# Tuning an antibody against an ANR family transcriptional regulator

The surface this antibody covers is mostly helical, with charged and polar side chains interspersed with a few aromatic rings. It belongs to an ANR family transcriptional regulator from Pasteurellaceae, and the sequence used here may be just one domain of that protein.

Target sequence: MKQKLKDQVKFDRFKHFSEEAASLERKGDYKNASNAWSDASRNATNEINKKWCNNRADFCDRVAKKPF

The binder is an antibody Fv, a pair of heavy-chain and light-chain variable domains, which starts as: VH: QVQLQQSGPRLVRPSQTLSLTCAISGDSISAEGQTWSWIRQSPSRGLEWLGRTRYFSSWINYYAVSVKSRITVNPDTSRNQFTLQLNSVTPEDTALYYCARPLSDTLANDVLGYWGQGTLVTVSS VL: QSALTQPASVSGSPGQSITISCTGTSSDVGGLVFVSWYQQHPDKAPKVLLYDVSKRPSGVSSRFSGSKSGNTASLTISGLQAEDQADYHCSSYPGVPKTVFGGGTKLTVL

In silico complex, binder last:
């Protein structure tokens, strides 16, 4: 019961922010996407996902500041 | 232990710039992914988030729409602090100002667990 | 004006339970997915009581509990004590980059 609840909470926040970030990125809103990827990273369940989200946040930040 | 210590003038004249500083101890302002926010509180509007800054390979600032044209949040890594500048103030900017940081690294922007002591800023002639 | 509506005040006697509501009033707050509650004593900064609707940070009494139904979140304080007399604020994170707060509720312990 505690393990299930704990896992659900981490999943819910990570899922929420990563889906929001992906949606914002798809719309070209890279500044807000970067923030959402950072929020996803802070809720990642493992270091691989955390690093992935950080890399996406960094990418979105660079595009927002210097578009192609 | 993380502590946020505020400083800055408590009286500002209309049309001038309100400037406050939040000095951080027990943490690094440039910790990757960490966010640093300014919030204000007034009797008429309650708690109101103003903006935040985040370091992720570079500094990124986010501002509330209501103040976006007048606000700047500036990090200063050499002094481990960040500042609020709010331009062209009016008496409606009179409030108790706080700096804040999330409670933990898994509770990003929405759970503010560490707060400065607060600075009451009065905007008056 | 707040995107989240709280009663302006509530009161209770020591030992009783009280509930403070927080209702979303705008479509961009919808669902109150990540609701937090803050306690604020006079002349003090807010302190986190609950996050993610019902989770308590370390050191917060189990007398504080939270729930959500539809567009309304609730903070319940059981076994009311004099030290609980304070202002209580709900907040939500409806989407980047926003943090929104309710108008606050003054709790008086009689």
């Amino acid at each position: 019961m505690k393990q299930k609840l704990k896992d659900q909470v981490k999943f819910d926040r990570f899922k929420h922010f990563s889906e929001e970030a992906a949606s914002l990125e798809r719309k070209g809103d890279y500044k807000n996407a970067s923030n959402a990827w950072s929020d996803a990273s802070r809720n990642a369940t493992n270091e691989i996902n955390k690093k992935w989200c950080n890399n996406r946040a960094d990418f979105c930040d660079r595009v927002a500041k210097k578009p192609f | 232990q993380v502590q946020l210590q505020q400083s800055g003038p408590r009286l500002v004249r209309p049309s001038q710039t309100l400037s406050l500083t939040c000095a951080i101890s027990g943490d690094s302002i440039s910790a990757e992914g960490q966010t640093w926010s300014w919030i204000r509180q007034s009797p008429s509007r309650g708690l109101e988030w103003l903006g935040r800054t985040r370091y992720f390979s570079s500094w990124i600032n986010y501002y509330a729409v209501s103040v976006k044209s007048r606000i700047t949040v500036n990090p200063d890594t050499s002094r481990n602090q960040f500042t609020l500048q709010l331009n062209s103030v009016t008496p409606e900017d009179t409030a108790l100002y706080y700096c804040a940081r999330p409670l933990s690294d898994t509770l990003a922007n929405d759970v503010l667990g560490y707060w400065g002591q607060g600075t009451l800023v009065t905007v008056s002639s | 004006q707040s995107a989240l509506t709280q009663p302006a005040s509530v009161s209770g006697s020591p030992g009783q339970s009280i509930t403070i509501s927080c209702t979303g009033t705008s479509s961009d707050v919808g669902g109150l997915v990540f609701v937090s509650w803050y306690q604020q004593h006079p002349d003090k900064a807010p302190k986190v009581l609950l996050y993610d609707v019902s989770k308590r940070p370390s050191g917060v009494s189990s007398r504080f509990s939270g729930s959500k139904s539809g567009n309304t979140a609730s903070l319940t304080i059981s076994g009311l004590q004099a030290e609980d007399q304070a202002d209580y604020h709900c907040s939500s994170y409806p989407g980047v980059p926003k943090t929104v707060f309710g108008g606050g509720t003054k709790l008086t312990v009689l």

Residues are numbered sequentially along each chain, not by an antibody numbering scheme. All structures, and all verdicts on whether a mutation helps, hurts or leaves binding alone, are computed rather than measured. Each trial mutates the best design so far and is compared with it, and only a predicted gain is carried forward.

## Heavy-chain Asp110→Gln

Can a neutral amide stand in for this CDR-H3 acid? The mutation is predicted to weaken binding. Asp110 forms a salt bridge with target Arg13, which uncharged glutamine cannot reproduce. That is a plausible cause, although the variant's complex is too uncertain to show what glutamine does instead.

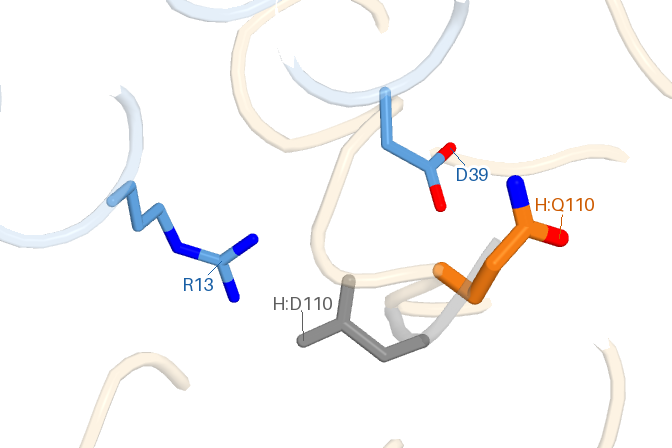
Heavy-chain Asp110→Gln, overlaid on the earlier design's pose near target Arg13 and Asp39, with the old side chain gray, the new one orange and target residues blue. The close-ups each come from a single predicted structure, whose polar contacts are dashed; the text follows the consensus of the predictions, so the two can differ.

## Heavy-chain Trp59→Tyr

What does a smaller aromatic ring do here in CDR-H2? Predicted binding is essentially unchanged, so tryptophan stays. Trp59 hydrogen-bonds to target Lys65 through its backbone. Tyrosine only grazes that lysine, while light-chain Val33 picks up packing against target Phe11, perhaps offsetting the difference.

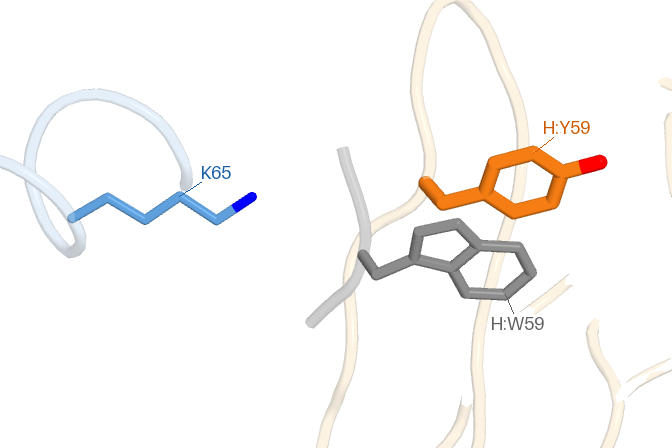
Heavy-chain Trp59→Tyr beside target Lys65.

## Heavy-chain Asn61→Tyr

How does a ring fare two positions along? This variant is predicted to bind more weakly. The backbone of Asn61 hydrogen-bonds to target Lys31. Bulky tyrosine might displace that backbone, but there is no reliable model of the variant's interface to check.

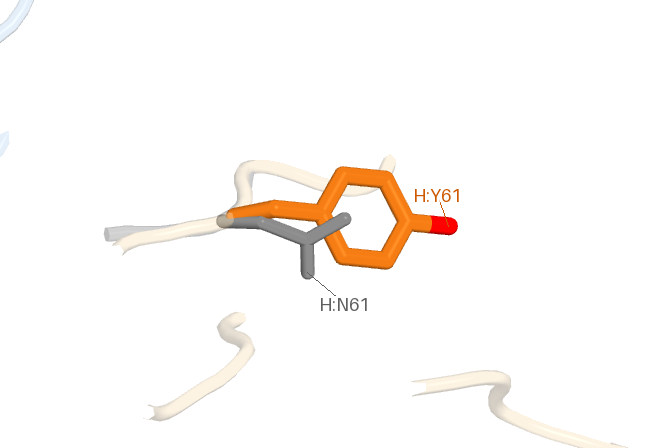
The site of heavy-chain Asn61→Tyr.

## Heavy-chain Val111→Gln

What if this CDR-H3 valine becomes polar? The result is a predicted loss. Val111 only brushes target Arg13, and the variant cannot be placed with confidence, so contacts offer little explanation. Valine may help shape the loop next to heavy-chain Asp110.

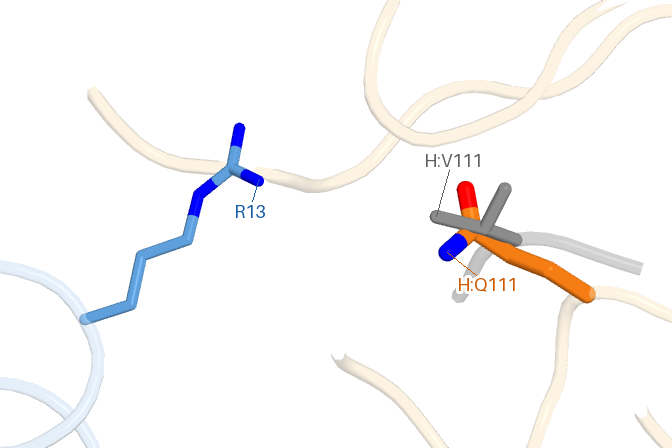
Heavy-chain Val111→Gln near target Arg13.

## Light-chain Pro97→Ala

Does the rigidity of this CDR-L3 proline matter? Predicted binding holds about level, and proline is retained. It lightly touches target Asn32 and Asn35, whereas alanine skims only Asn32. Some packing elsewhere disappears, including that of light-chain Val96 against target Glu20, without an evident cost.

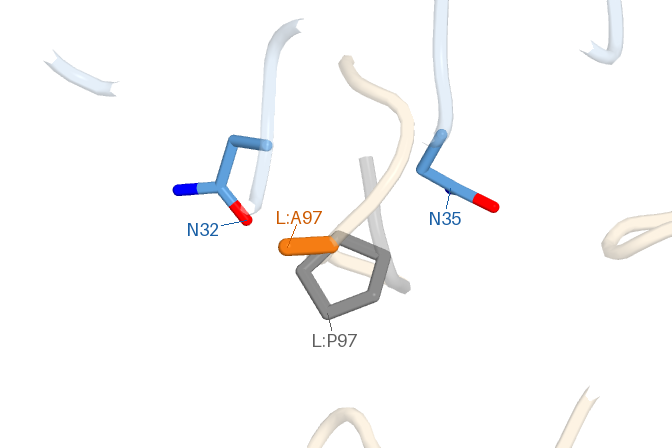
Light-chain Pro97→Ala with target Asn32 and Asn35.

## Heavy-chain Asp105→Glu

What happens when a CDR-H3 acid grows by one carbon? Binding is predicted to weaken. Asp105 uses its backbone to hydrogen-bond to target Arg42, so preserving the charge need not preserve the contact. The longer side chain may upset the loop's shape, though the variant's binding geometry is unresolved.

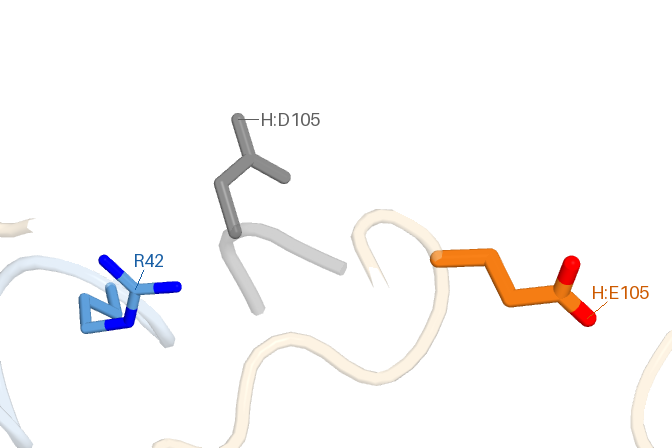
Heavy-chain Asp105→Glu, overlaid on the earlier design's pose beside target Arg42.

## Heavy-chain Gln34→Arg

How does a positive charge sit in CDR-H1? It makes no appreciable difference to predicted binding, and glutamine remains. Gln34 has only a glancing contact with target Arg42, and arginine finds no lasting partner, suggesting a peripheral position. Heavy-chain Arg54 also stops packing against target Ser38.

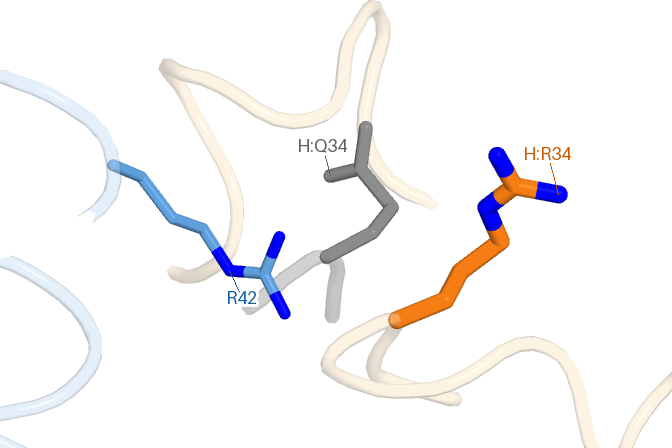
Heavy-chain Gln34→Arg near target Arg42.

## Heavy-chain Pro102→Val

Can valine replace the proline near the start of CDR-H3? The swap is predicted to weaken binding. Pro102 has no steady contact with the target, and the variant yields no trustworthy pose. Contacts therefore do not explain the result, but proline's ring may hold the loop in a useful shape.

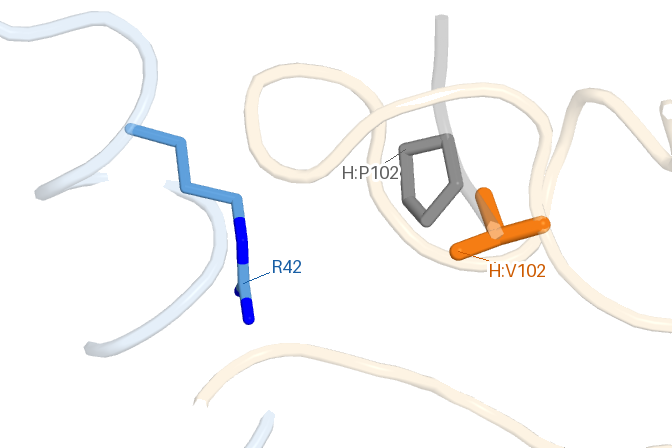
Heavy-chain Pro102→Val with target Arg42.

## Light-chain Tyr93→Gln

What comes of trading this CDR-L3 ring for an amide? A predicted loss follows. Tyr93 rests against target Phe17 and hydrogen-bonds to target Asn35 and Asp39. Glutamine can form hydrogen bonds too, but probably lacks the reach and flat surface to do both jobs. Where it would sit is uncertain.

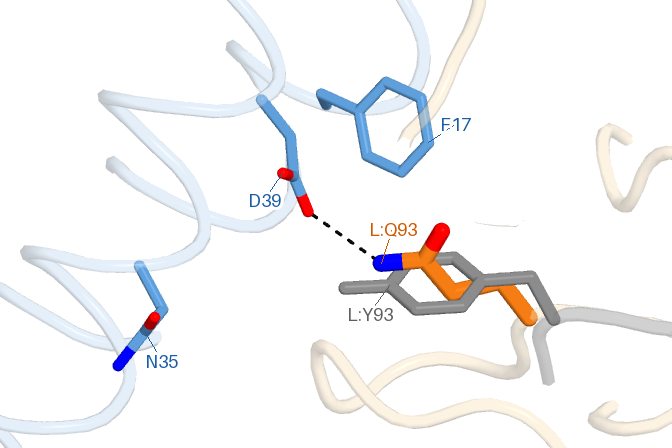
Light-chain Tyr93→Gln among target Phe17, Asn35 and Asp39.

## Light-chain Asp52→Tyr

Would an aromatic residue suit this CDR-L2 position? The variant is predicted to bind more weakly. Like heavy-chain Asp110, light-chain Asp52 forms a salt bridge with target Arg13. No dependable complex emerges with tyrosine, but removing that charge pair is a likely cause.

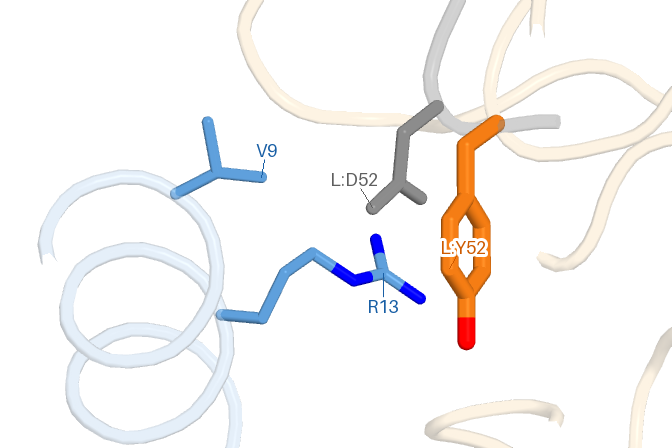
Light-chain Asp52→Tyr near target Val9 and Arg13.

## Heavy-chain Phe56→Gln

What comes of trading a CDR-H2 ring for an amide? This mutation is predicted to strengthen binding greatly, and it joins the best design so far. Phe56 lies against target Asn54, Ala57 and Asp58, a largely polar patch. Glutamine keeps the packing with Ala57 and hydrogen-bonds to target Ser38, Asn54 and Asp58, probably satisfying groups that the ring merely covers.

The effects spread: heavy-chain Arg54 gains a salt bridge with target Asp39, and heavy-chain Thr106 settles against target Asn43.

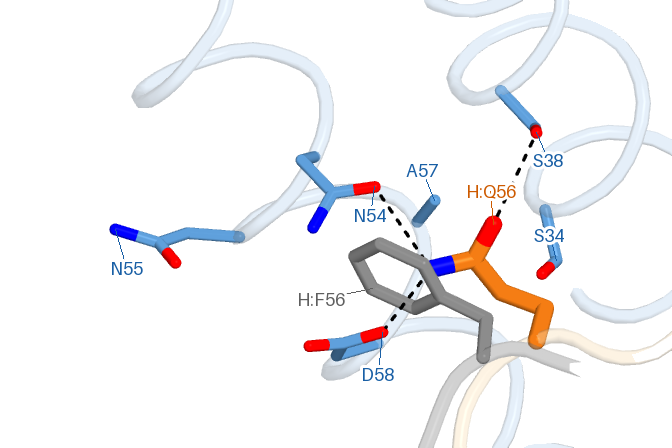
Heavy-chain Phe56→Gln with target Ser34, Ser38, Asn54, Asn55, Ala57 and Asp58.

## Heavy-chain Thr106→Asp

How does CDR-H3 respond to another acid? The predicted loss is large. Thr106 packs against target Asn43 and hydrogen-bonds to it through the backbone, while aspartate scarcely reaches Asn43 or its neighbor Arg42. Other contacts rearrange, and heavy-chain Arg54 loses its salt bridge with target Asp39. Threonine's snug fit seems to matter more than a negative charge near the target's arginine.

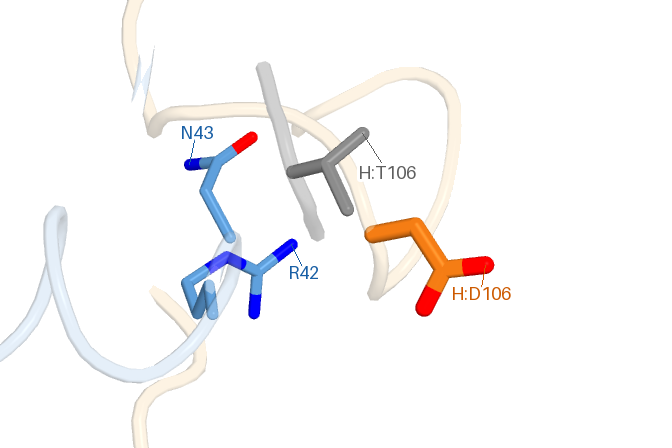
Heavy-chain Thr106→Asp beside target Arg42 and Asn43.

## Heavy-chain Asp110→Gly

What if position 110 has no side chain at all? The design is predicted to bind far more weakly. The salt bridge with target Arg13 vanishes and the antibody shifts, with heavy-chain Gln56 exchanging its contacts to target Asn54 and Ala57 for hydrogen bonds to Asn35 and Arg42. Both glutamine and glycine bring predicted losses at position 110, which suggests that the acid anchors the interface.

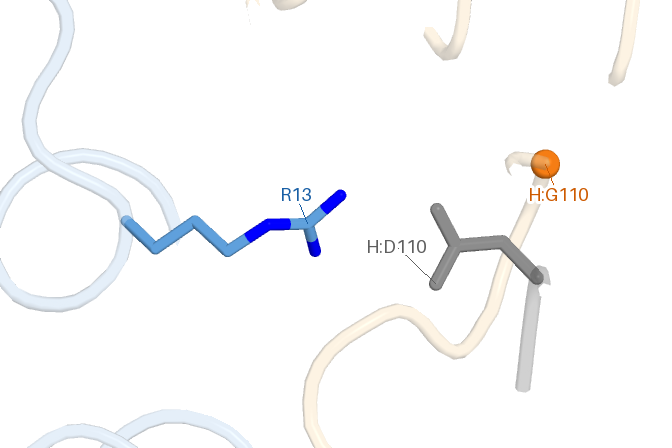
Heavy-chain Asp110→Gly beside target Arg13.

## Heavy-chain Arg52→Lys

Does it matter which basic residue occupies this CDR-H2 position? Lysine brings a predicted gain and is carried forward alongside heavy-chain Gln56. Arg52 has no consistent target partner, whereas lysine hydrogen-bonds to target Asn35. Meanwhile heavy-chain Arg54 leaves target Asn35 and Asp39 to hydrogen-bond to Ser34 and pack against Ser38. Lysine's smaller tip may let both basic residues find a good fit.

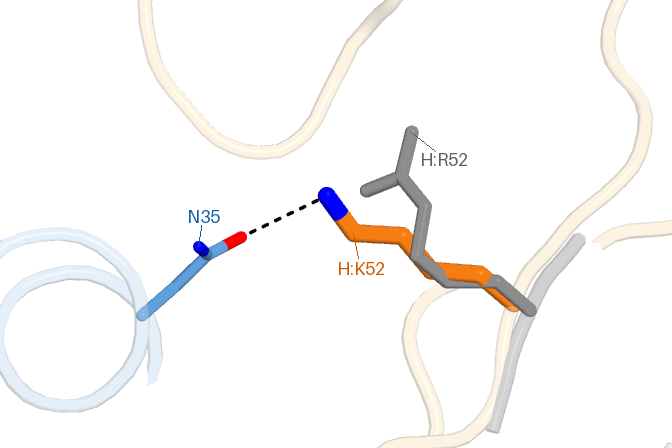
Heavy-chain Arg52→Lys with target Asn35.

## Heavy-chain Gln56→Lys

How does lysine fare at position 56? It is predicted to weaken binding sharply. In the best design so far, Gln56 hydrogen-bonds to target Asn54 and packs against Ala57 and Asp58. Lysine replaces these contacts with a salt bridge to Asp58, and heavy-chain Glu32 and Arg54 lose target contacts as well. The new charge pair apparently cannot repay the disruption of this network.

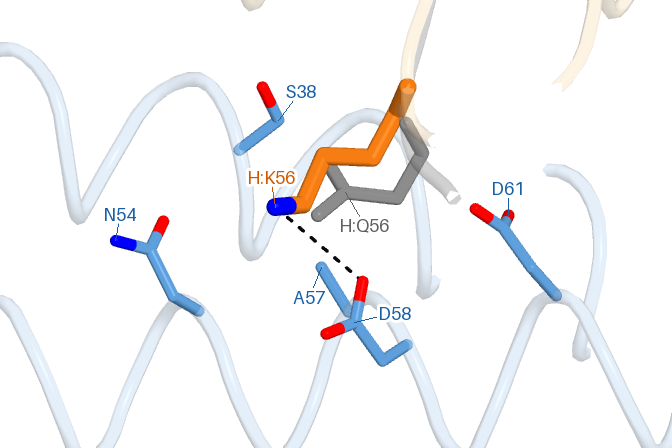
Heavy-chain Gln56→Lys among target Ser38, Asn54, Ala57, Asp58 and Asp61.

## Heavy-chain Leu103→Gly

What does removing a hydrophobic side chain from CDR-H3 do? The variant is predicted to bind more tightly, and the mutation is kept. Leu103 makes no sustained target contact, but glycine's backbone hydrogen-bonds to target Arg42. Light-chain Tyr93 also gains packing against target Asp39. Less bulk or more flexibility may let the loop present its backbone to the arginine.

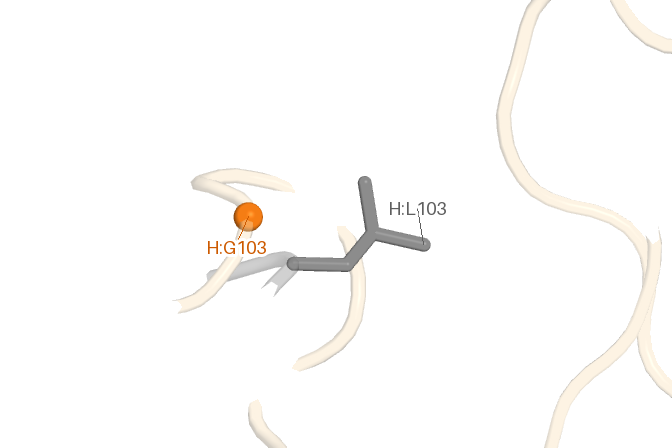
The site of heavy-chain Leu103→Gly.

## Heavy-chain Arg52→Lys/Phe56→Gln/Leu103→Gly

The best design overall combines these three mutations. It is predicted to bind far more tightly than the starting antibody, and its interface is modelled with confidence.

Final sequence: VH: QVQLQQSGPRLVRPSQTLSLTCAISGDSISAEGQTWSWIRQSPSRGLEWLGKTRYQSSWINYYAVSVKSRITVNPDTSRNQFTLQLNSVTPEDTALYYCARPGSDTLANDVLGYWGQGTLVTVSS VL: QSALTQPASVSGSPGQSITISCTGTSSDVGGLVFVSWYQQHPDKAPKVLLYDVSKRPSGVSSRFSGSKSGNTASLTISGLQAEDQADYHCSSYPGVPKTVFGGGTKLTVL

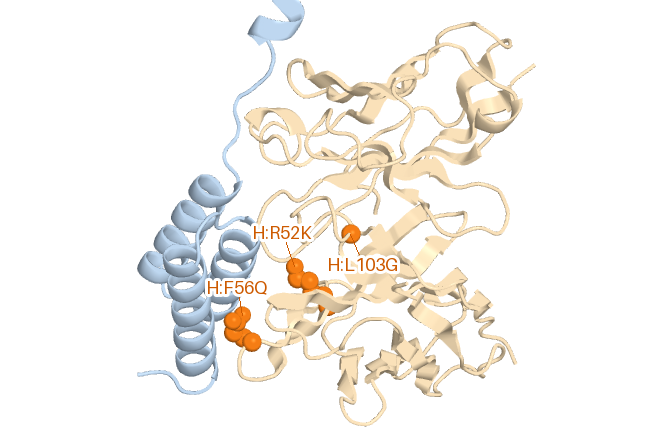
The whole final complex, with the target pale blue, the binder pale orange and side chains that differ from the start shown as orange spheres.

## What this target wants from a binder

The predictions favor acids around target Arg13, supplied by heavy-chain Asp110 and light-chain Asp52. Nearby, the aromatic rings of light-chain Phe34 and Tyr93 cover target Phe17, with the tyrosine also hydrogen-bonding to target Asn35 and Asp39.

In CDR-H2, they favor well-fitted polar side chains. Heavy-chain Lys52 reaches target Asn35, and heavy-chain Arg54 meets target Ser34 and Ser38. At heavy-chain position 56, neutral glutamine is much preferred to phenylalanine or lysine. In the final model it packs against target Ala57 and Asp58 without its earlier hydrogen bonds, so its advantage may owe as much to fit as to any particular bond.

Around target Arg42 and Asn43, the favored CDR-H3 offers backbone hydrogen bonds, with heavy-chain Gly103 alongside the original Pro102, Asp105 and Thr106.

The predictions argue against neutralizing the acids at target Arg13, replacing light-chain Tyr93 or heavy-chain Val111 with glutamine, putting a bulky ring at heavy-chain position 61, or adding a charge simply because an opposite one lies nearby. Residues with little target contact deserve care too, since changing them can move predicted binding in either direction.